What a minibinder needs to engage UPF0102 protein DCR42_03315

The target is UPF0102 protein DCR42_03315 from Flavobacteriia, or possibly one domain of it.

Target sequence: MAEHNLFGKEAEAKAKAYLLNKGYALLEQNYRAGRAEVDLLMQKKEKLICIEVKARSTDFFGTPQQFISSKKIKLLVEAVNHYLEENQMDLEVRFDVIAITIQGQNWKLKHLKNAFYAWE

Starting binder and first template: MSRRLLREFDAYLEYVSPDGSLRLYLEARGASADEILEIAAELKEAKRRQMARARRNRRAQVQIELAYMRMIRFLRRLLRERGFDPDRIRPR

Every binding outcome here is judged from a predicted structure, so structures and outcomes alike are computed rather than measured.

What is the binding outcome of Arg73→Trp in the binder?

Prediction: A large reduction. Arg73, on the binder's fourth helix, hydrogen-bonds to the target's Asn81 and lies against its Asn81, Leu84 and Glu85. With tryptophan, the candidate has no reliable placement on the target. A rigid, neutral ring probably cannot replace a flexible chain whose charged tip suits this partly acidic patch. The template stays.

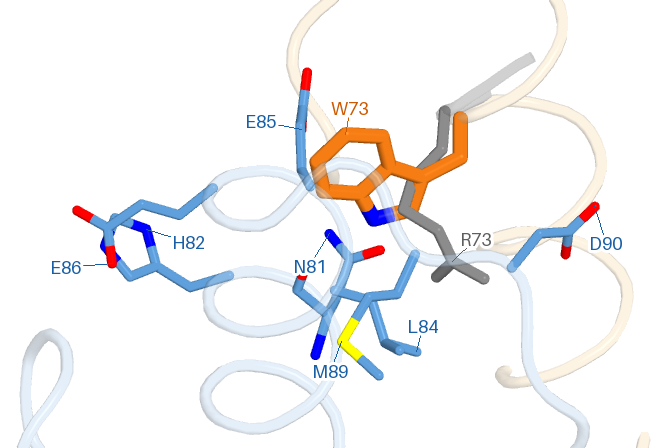
Arg73→Trp is laid onto the template's pose, with the old side chain gray, the new one orange and target residues, including Asn81, Leu84 and Glu85, blue. The close-ups each come from a single predicted structure, whose polar contacts are dashed; only those that persist from model to model count as bonds in the text.

Should I expect Tyr12→Glu with Arg76→Gln to boost binding?

Prediction: No, expect a steep decline. Tyr12, in the binder's first helix, has no consistent target contact, while Arg76, in the fourth, forms a salt bridge with the target's Glu85. The candidate finds no dependable pose. Neutral glutamine cannot make that bridge, but replacing an aromatic ring with an acid could also disturb the binder, so the cause is unresolved. Neither mutation is kept.

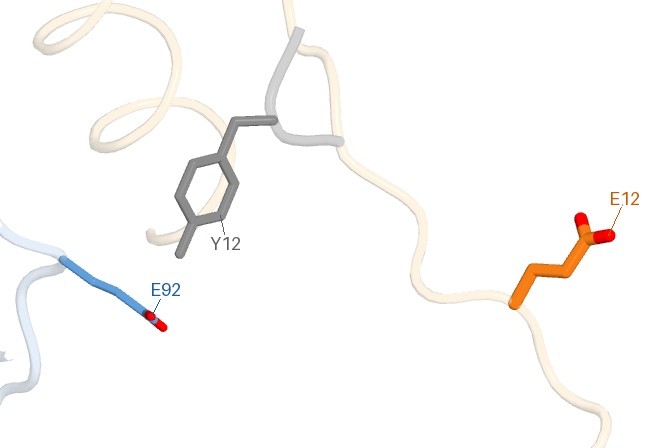
Tyr12→Glu is laid onto the template's pose, with the target's Glu92 drawn.

After Arg73→His, does the binder attach to the target better than before?

Prediction: No, it attaches far less well. The model again cannot settle on a complex, so nothing dependable replaces arginine's contacts with the target's Asn81, Leu84 and Glu85. Histidine can hydrogen-bond, but it is shorter and mostly uncharged. Since both a small and a large ring fare badly, the site probably needs arginine's reach, charge or both. Arg73 stays.

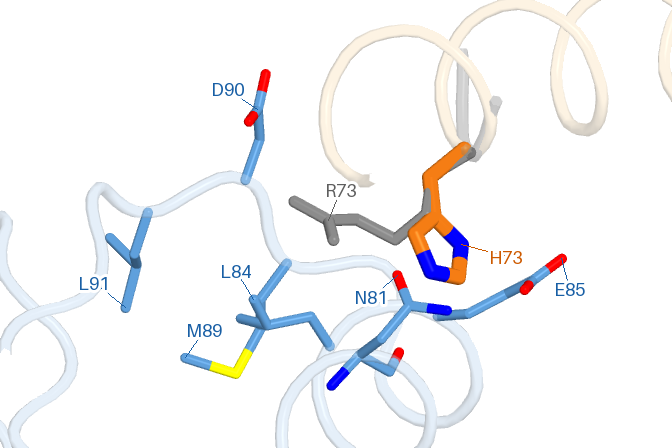
Arg73→His is laid onto the template's pose near the target's Asn81, Leu84 and Glu85.

Should Leu5→Asn with Met69→Leu go into the affinity-maturation round?

Prediction: Yes; the pair seems to boost binding. Position 5, in the binder's first helix, makes no steady contact either way. On the fourth helix, Met69 touches the target's Val77 and Asn81, whereas leucine touches only Asn81. The binder's Arg58 gains contact with the target's Glu120, while its Pro91 loses a backbone hydrogen bond to the target's Asn81 and its Arg92 leaves the target's Glu78. These shifts do not clearly explain the gain, and neither mutation can be credited alone. This candidate becomes the template.

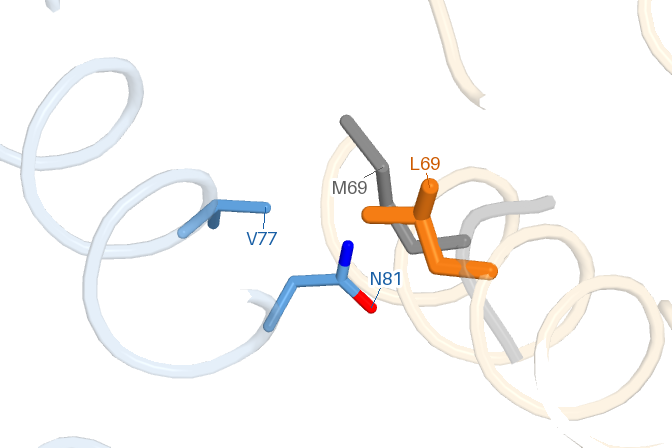
Met69→Leu is shown with the target's Val77 and Asn81.

What is the binding outcome of Gln63→Glu?

Prediction: A large reduction. The binder's Gln63 lies on the fourth helix without consistently touching the target, yet the glutamate candidate has no convincing pose. No lost contact accounts for this. The two side chains are similar in shape, so the added negative charge may be responsible, perhaps by upsetting the binder's own interactions. The template is unchanged.

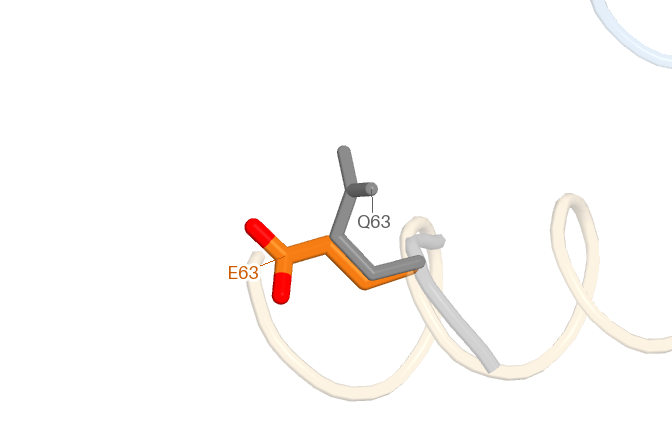
Gln63→Glu is laid onto the template's pose, with no target residue close enough to draw.

Should I expect Arg58→Phe to boost binding?

Prediction: Yes, a boost is likely. In the template, Arg58 of the fourth helix rests against the target's Ser70, Ala118 and Glu120. Phenylalanine keeps Ser70 and exchanges the other two for Ile73 and Phe116, a hydrophobic patch that plausibly suits a nonpolar ring better than a charged group. Elsewhere, the binder's Arg80 gains a hydrogen bond to the target's Gln88, and the backbone bond from its Pro91 to the target's Asn81 returns. Phe58 joins the template.

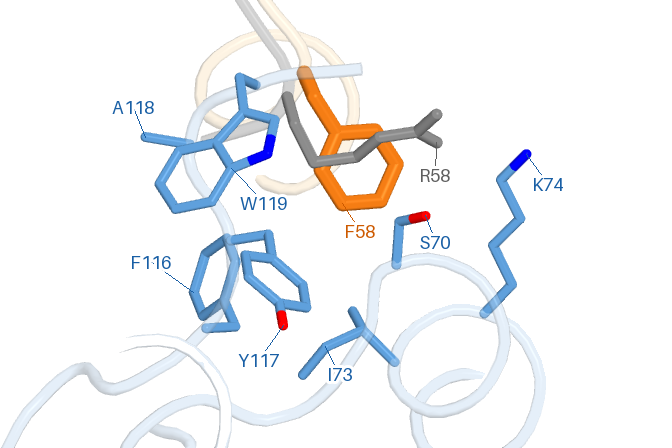
Arg58→Phe is shown among target residues including Ser70, Ile73, Lys74 and Phe116.

After Arg59→Pro with Leu66→Ala, does the binder attach better than before?

Prediction: No, it attaches much less well. Both positions lie on the fourth helix. Arg59 hydrogen-bonds to the backbone of the target's Asn114 and leans on its Phe116, while Leu66 nestles against the target's Val77 and Val93. The candidate cannot be placed with confidence. Proline removes hydrogen-bond donors and tends to distort helices, and alanine leaves much less hydrophobic bulk, so either could contribute. Both are dropped.

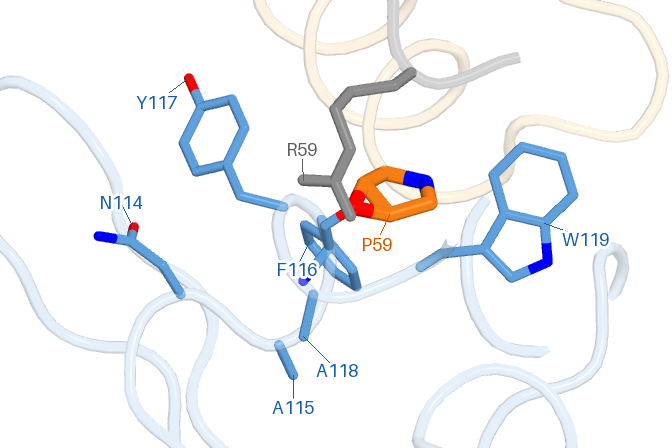
Arg59→Pro is shown with the target's loop from Asn114 to Trp119.

Should Ser2→Ala with Phe74→Arg go into the affinity-maturation round?

Prediction: Yes; together they seem to strengthen binding. Position 2, in the binder's opening loop, has no stable target contact before or after. Phe74, on the fourth helix, has none either, but arginine there reaches the target's Asp90 and forms a salt bridge. Meanwhile the binder's Arg23 gives up its own bridge to that aspartate, and its Pro91 again loses the bond to the target's Asn81. Pairing the charge directly from the contact helix may be the advantage, though Arg74 is not tested alone. Both mutations enter the template.

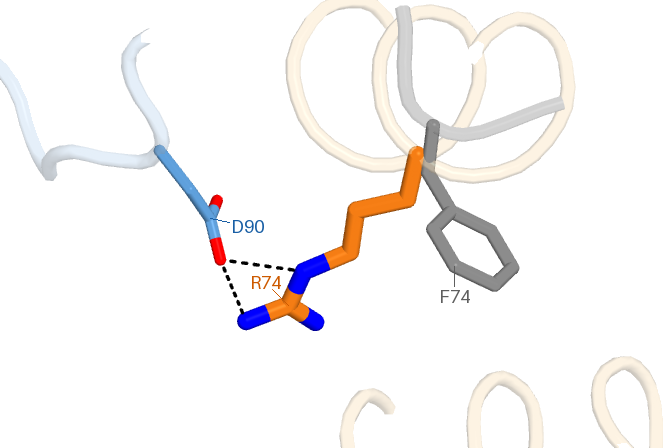
Phe74→Arg is shown beside the target's Asp90.

What is the binding outcome of Leu6→Tyr with Arg59→Pro?

Prediction: A large reduction. Position 6, in the first helix, has no steady target contact with either residue. Arg59 in this template hydrogen-bonds to the backbones of the target's Asn114 and Phe116; proline still touches Phe116 but makes neither bond. The pose shifts, the binder's Arg70 leaves the target's Leu91, and its Arg80 loses the bond to the target's Gln88. Proline is the likelier cause, although this pair cannot establish that. The template stays.

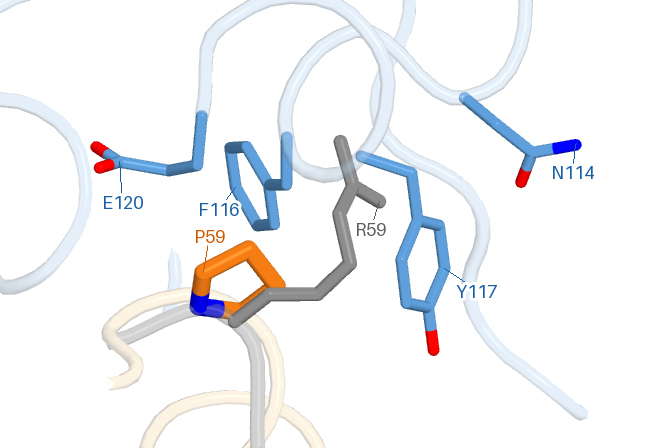
Arg59→Pro is shown with the target's Asn114, Phe116, Tyr117 and Glu120.

Should I expect Leu6→Tyr with Gln63→Glu to boost binding?

Prediction: No, expect a sharp decline. Neither binder position consistently touches the target before or after, and the binder's Phe58 even gains contact with the target's Phe116. The contacts therefore offer no explanation. Glu63 is the natural suspect, because it is also unfavorable alone in an earlier template. Neither mutation is carried forward.

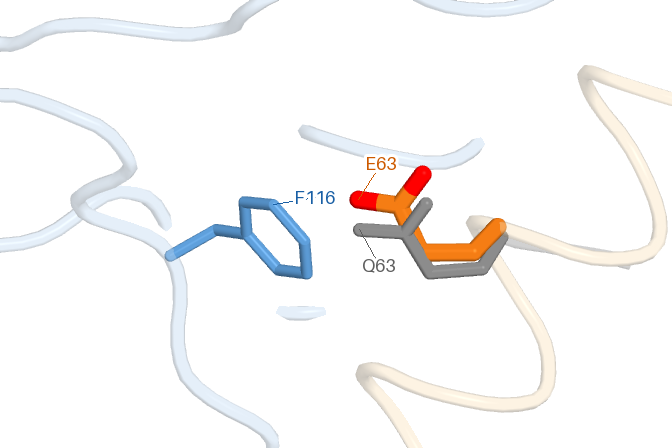
Gln63→Glu is shown with the target's Phe116.

After Arg77→Phe, does the binder attach better than before?

Prediction: No, it attaches far less well. Arg77, on the binder's fourth helix, only grazes the target's Gln88, yet the phenylalanine candidate lacks a trustworthy pose. So faint a contact hardly explains the drop. Positive charge may be useful near this polar, acidic target loop, which offers a nonpolar ring little in return. Arg77 is retained.

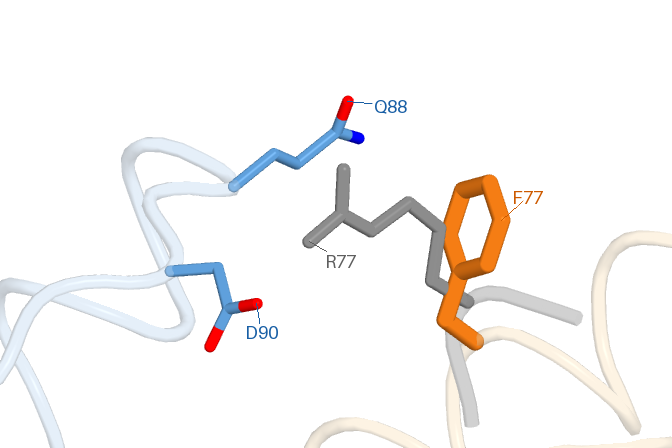
Arg77→Phe is shown with the target's Gln88 and Asp90.

Should Arg3→Ser with Glu8→Asp go into the affinity-maturation round?

Prediction: Optional; binding seems unaffected. Position 3 is in the binder's opening loop and position 8 in its first helix, and neither steadily contacts the target in either form. Removing one positive charge and shortening an acid appear tolerable this far from the contact surface. With no clear gain, the template stays.

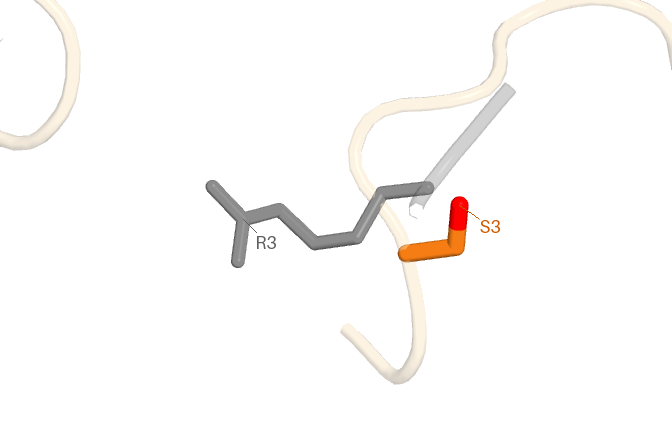
Arg3→Ser is shown with no target residue near enough to draw.

What is the binding outcome of Tyr15→Glu with Phe58→Leu?

Prediction: No meaningful shift. Position 15, in the first helix, makes no regular target contact as either residue. In the current template, Phe58 sits against the target's Ser70, Ile73 and Lys74, and leucine keeps the first two. The binder's Arg80 also loses its hydrogen bond to the target's Gln88. Hydrophobic cover for the target's Ile73 may thus matter more than an aromatic ring, although the paired mutation limits that inference. The template keeps Tyr15 and Phe58.

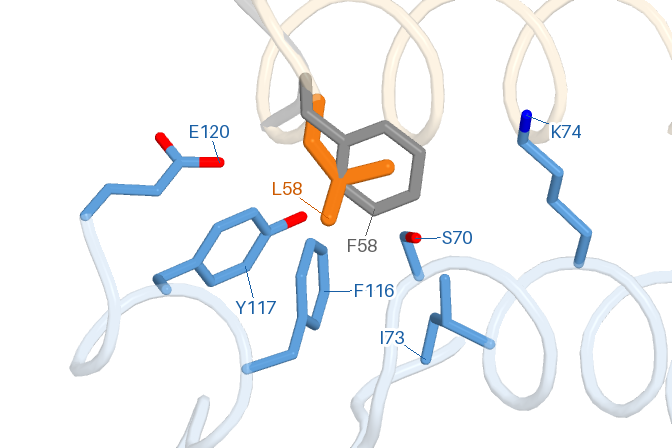
Phe58→Leu is shown among target residues including Ser70, Ile73, Lys74 and Phe116.

Should I expect Arg59→Pro alone to boost binding?

Prediction: No, expect a major decline. Arg59 bonds to the backbones of the target's Asn114 and Phe116 and rests on the latter, while the proline candidate has no settled position. This mutation is sufficient for a large predicted loss, which fits both earlier candidates containing it. Missing hydrogen bonds and a distorted helix are both plausible reasons. Arg59 stays.

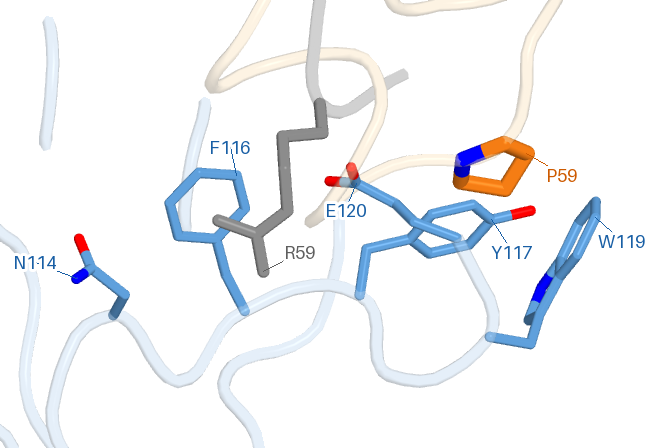
Arg59→Pro is laid onto the template's pose near the target's Asn114, Phe116 and Tyr117.

After Val62→Phe with Leu66→Tyr, does the binder attach better than before?

Prediction: No, it attaches much less well. These residues lie one turn apart on the fourth helix, with Val62 against the target's Ile73 and Phe116, and Leu66 against its Val77, Val93 and Phe95. The candidate yields no reliable complex. Two aromatic rings probably overcrowd this hydrophobic surface, and tyrosine also brings a polar hydroxyl, but their effects cannot be separated. Neither is adopted.

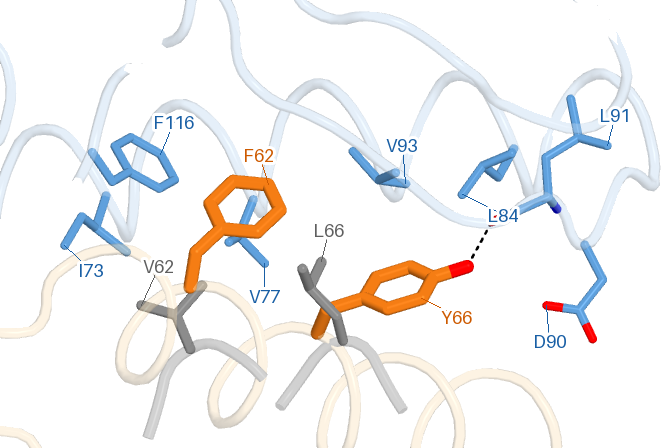
Val62→Phe and Leu66→Tyr are shown with target residues including Ile73, Val77, Val93 and Phe116.

Should Leu6→Tyr alone go into the affinity-maturation round?

Prediction: Optional; binding seems unchanged. Neither side chain at this first-helix position makes steady contact with the target. Its neutrality alone suggests that the losses in its earlier pairings come from Arg59→Pro and Gln63→Glu. The template keeps Leu6.

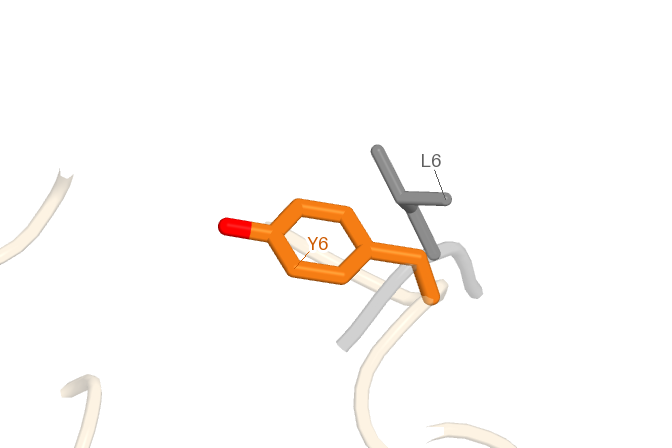
Leu6→Tyr is shown with no target residue close enough to draw.

The best design overall carries Ser2→Ala, Leu5→Asn, Arg58→Phe, Met69→Leu and Phe74→Arg. It has a confidently modelled interface and is predicted to bind far better than the starting binder.

Final sequence: MARRNLREFDAYLEYVSPDGSLRLYLEARGASADEILEIAAELKEAKRRQMARARRNFRAQVQIELAYLRMIRRLRRLLRERGFDPDRIRPR

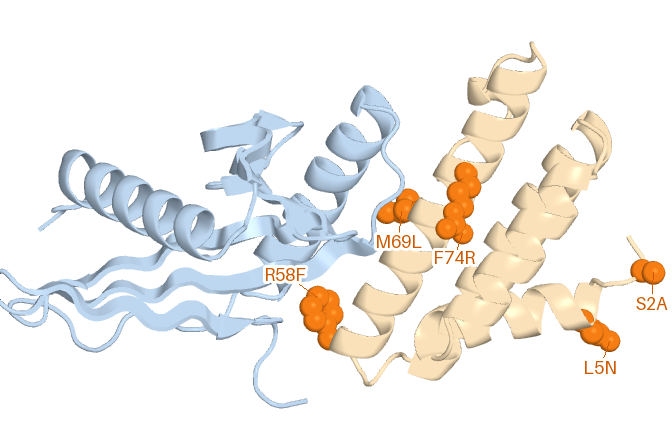
The whole final complex is shown with the target pale blue, the binder pale orange and the side chains that differ from the start as orange spheres.

The predictions favor a binder whose fourth helix carries the interface, with a largely hydrophobic stretch followed by an arginine-rich one. The first stretch needs a sizable nonpolar residue at 58, phenylalanine or apparently leucine, against the target's Ile73. Val62 and Leu66 supply moderate aliphatic bulk over the target's Ile73, Val77, Val93, Phe95 and Phe116, while Leu69 rests on its Asn81. Beside them, the binder's Arg59 donates hydrogen bonds to the target backbone at Asn114 and Phe116.

In the second stretch, the favored design uses long, positive side chains. Arg70 and Arg74 pair with the target's Asp90, and Arg76 and Arg80 with its Glu85, while Arg73 hydrogen-bonds to its Asn81 and the backbone of its Leu91. The predictions argue against tryptophan or histidine at binder position 73, phenylalanine at 77, proline at 59, glutamate at 63 and enlarging 62 and 66 together. They tolerate several mutations near the binder's N-terminus, but as Gln63 shows, a residue without target contacts is not necessarily free to change.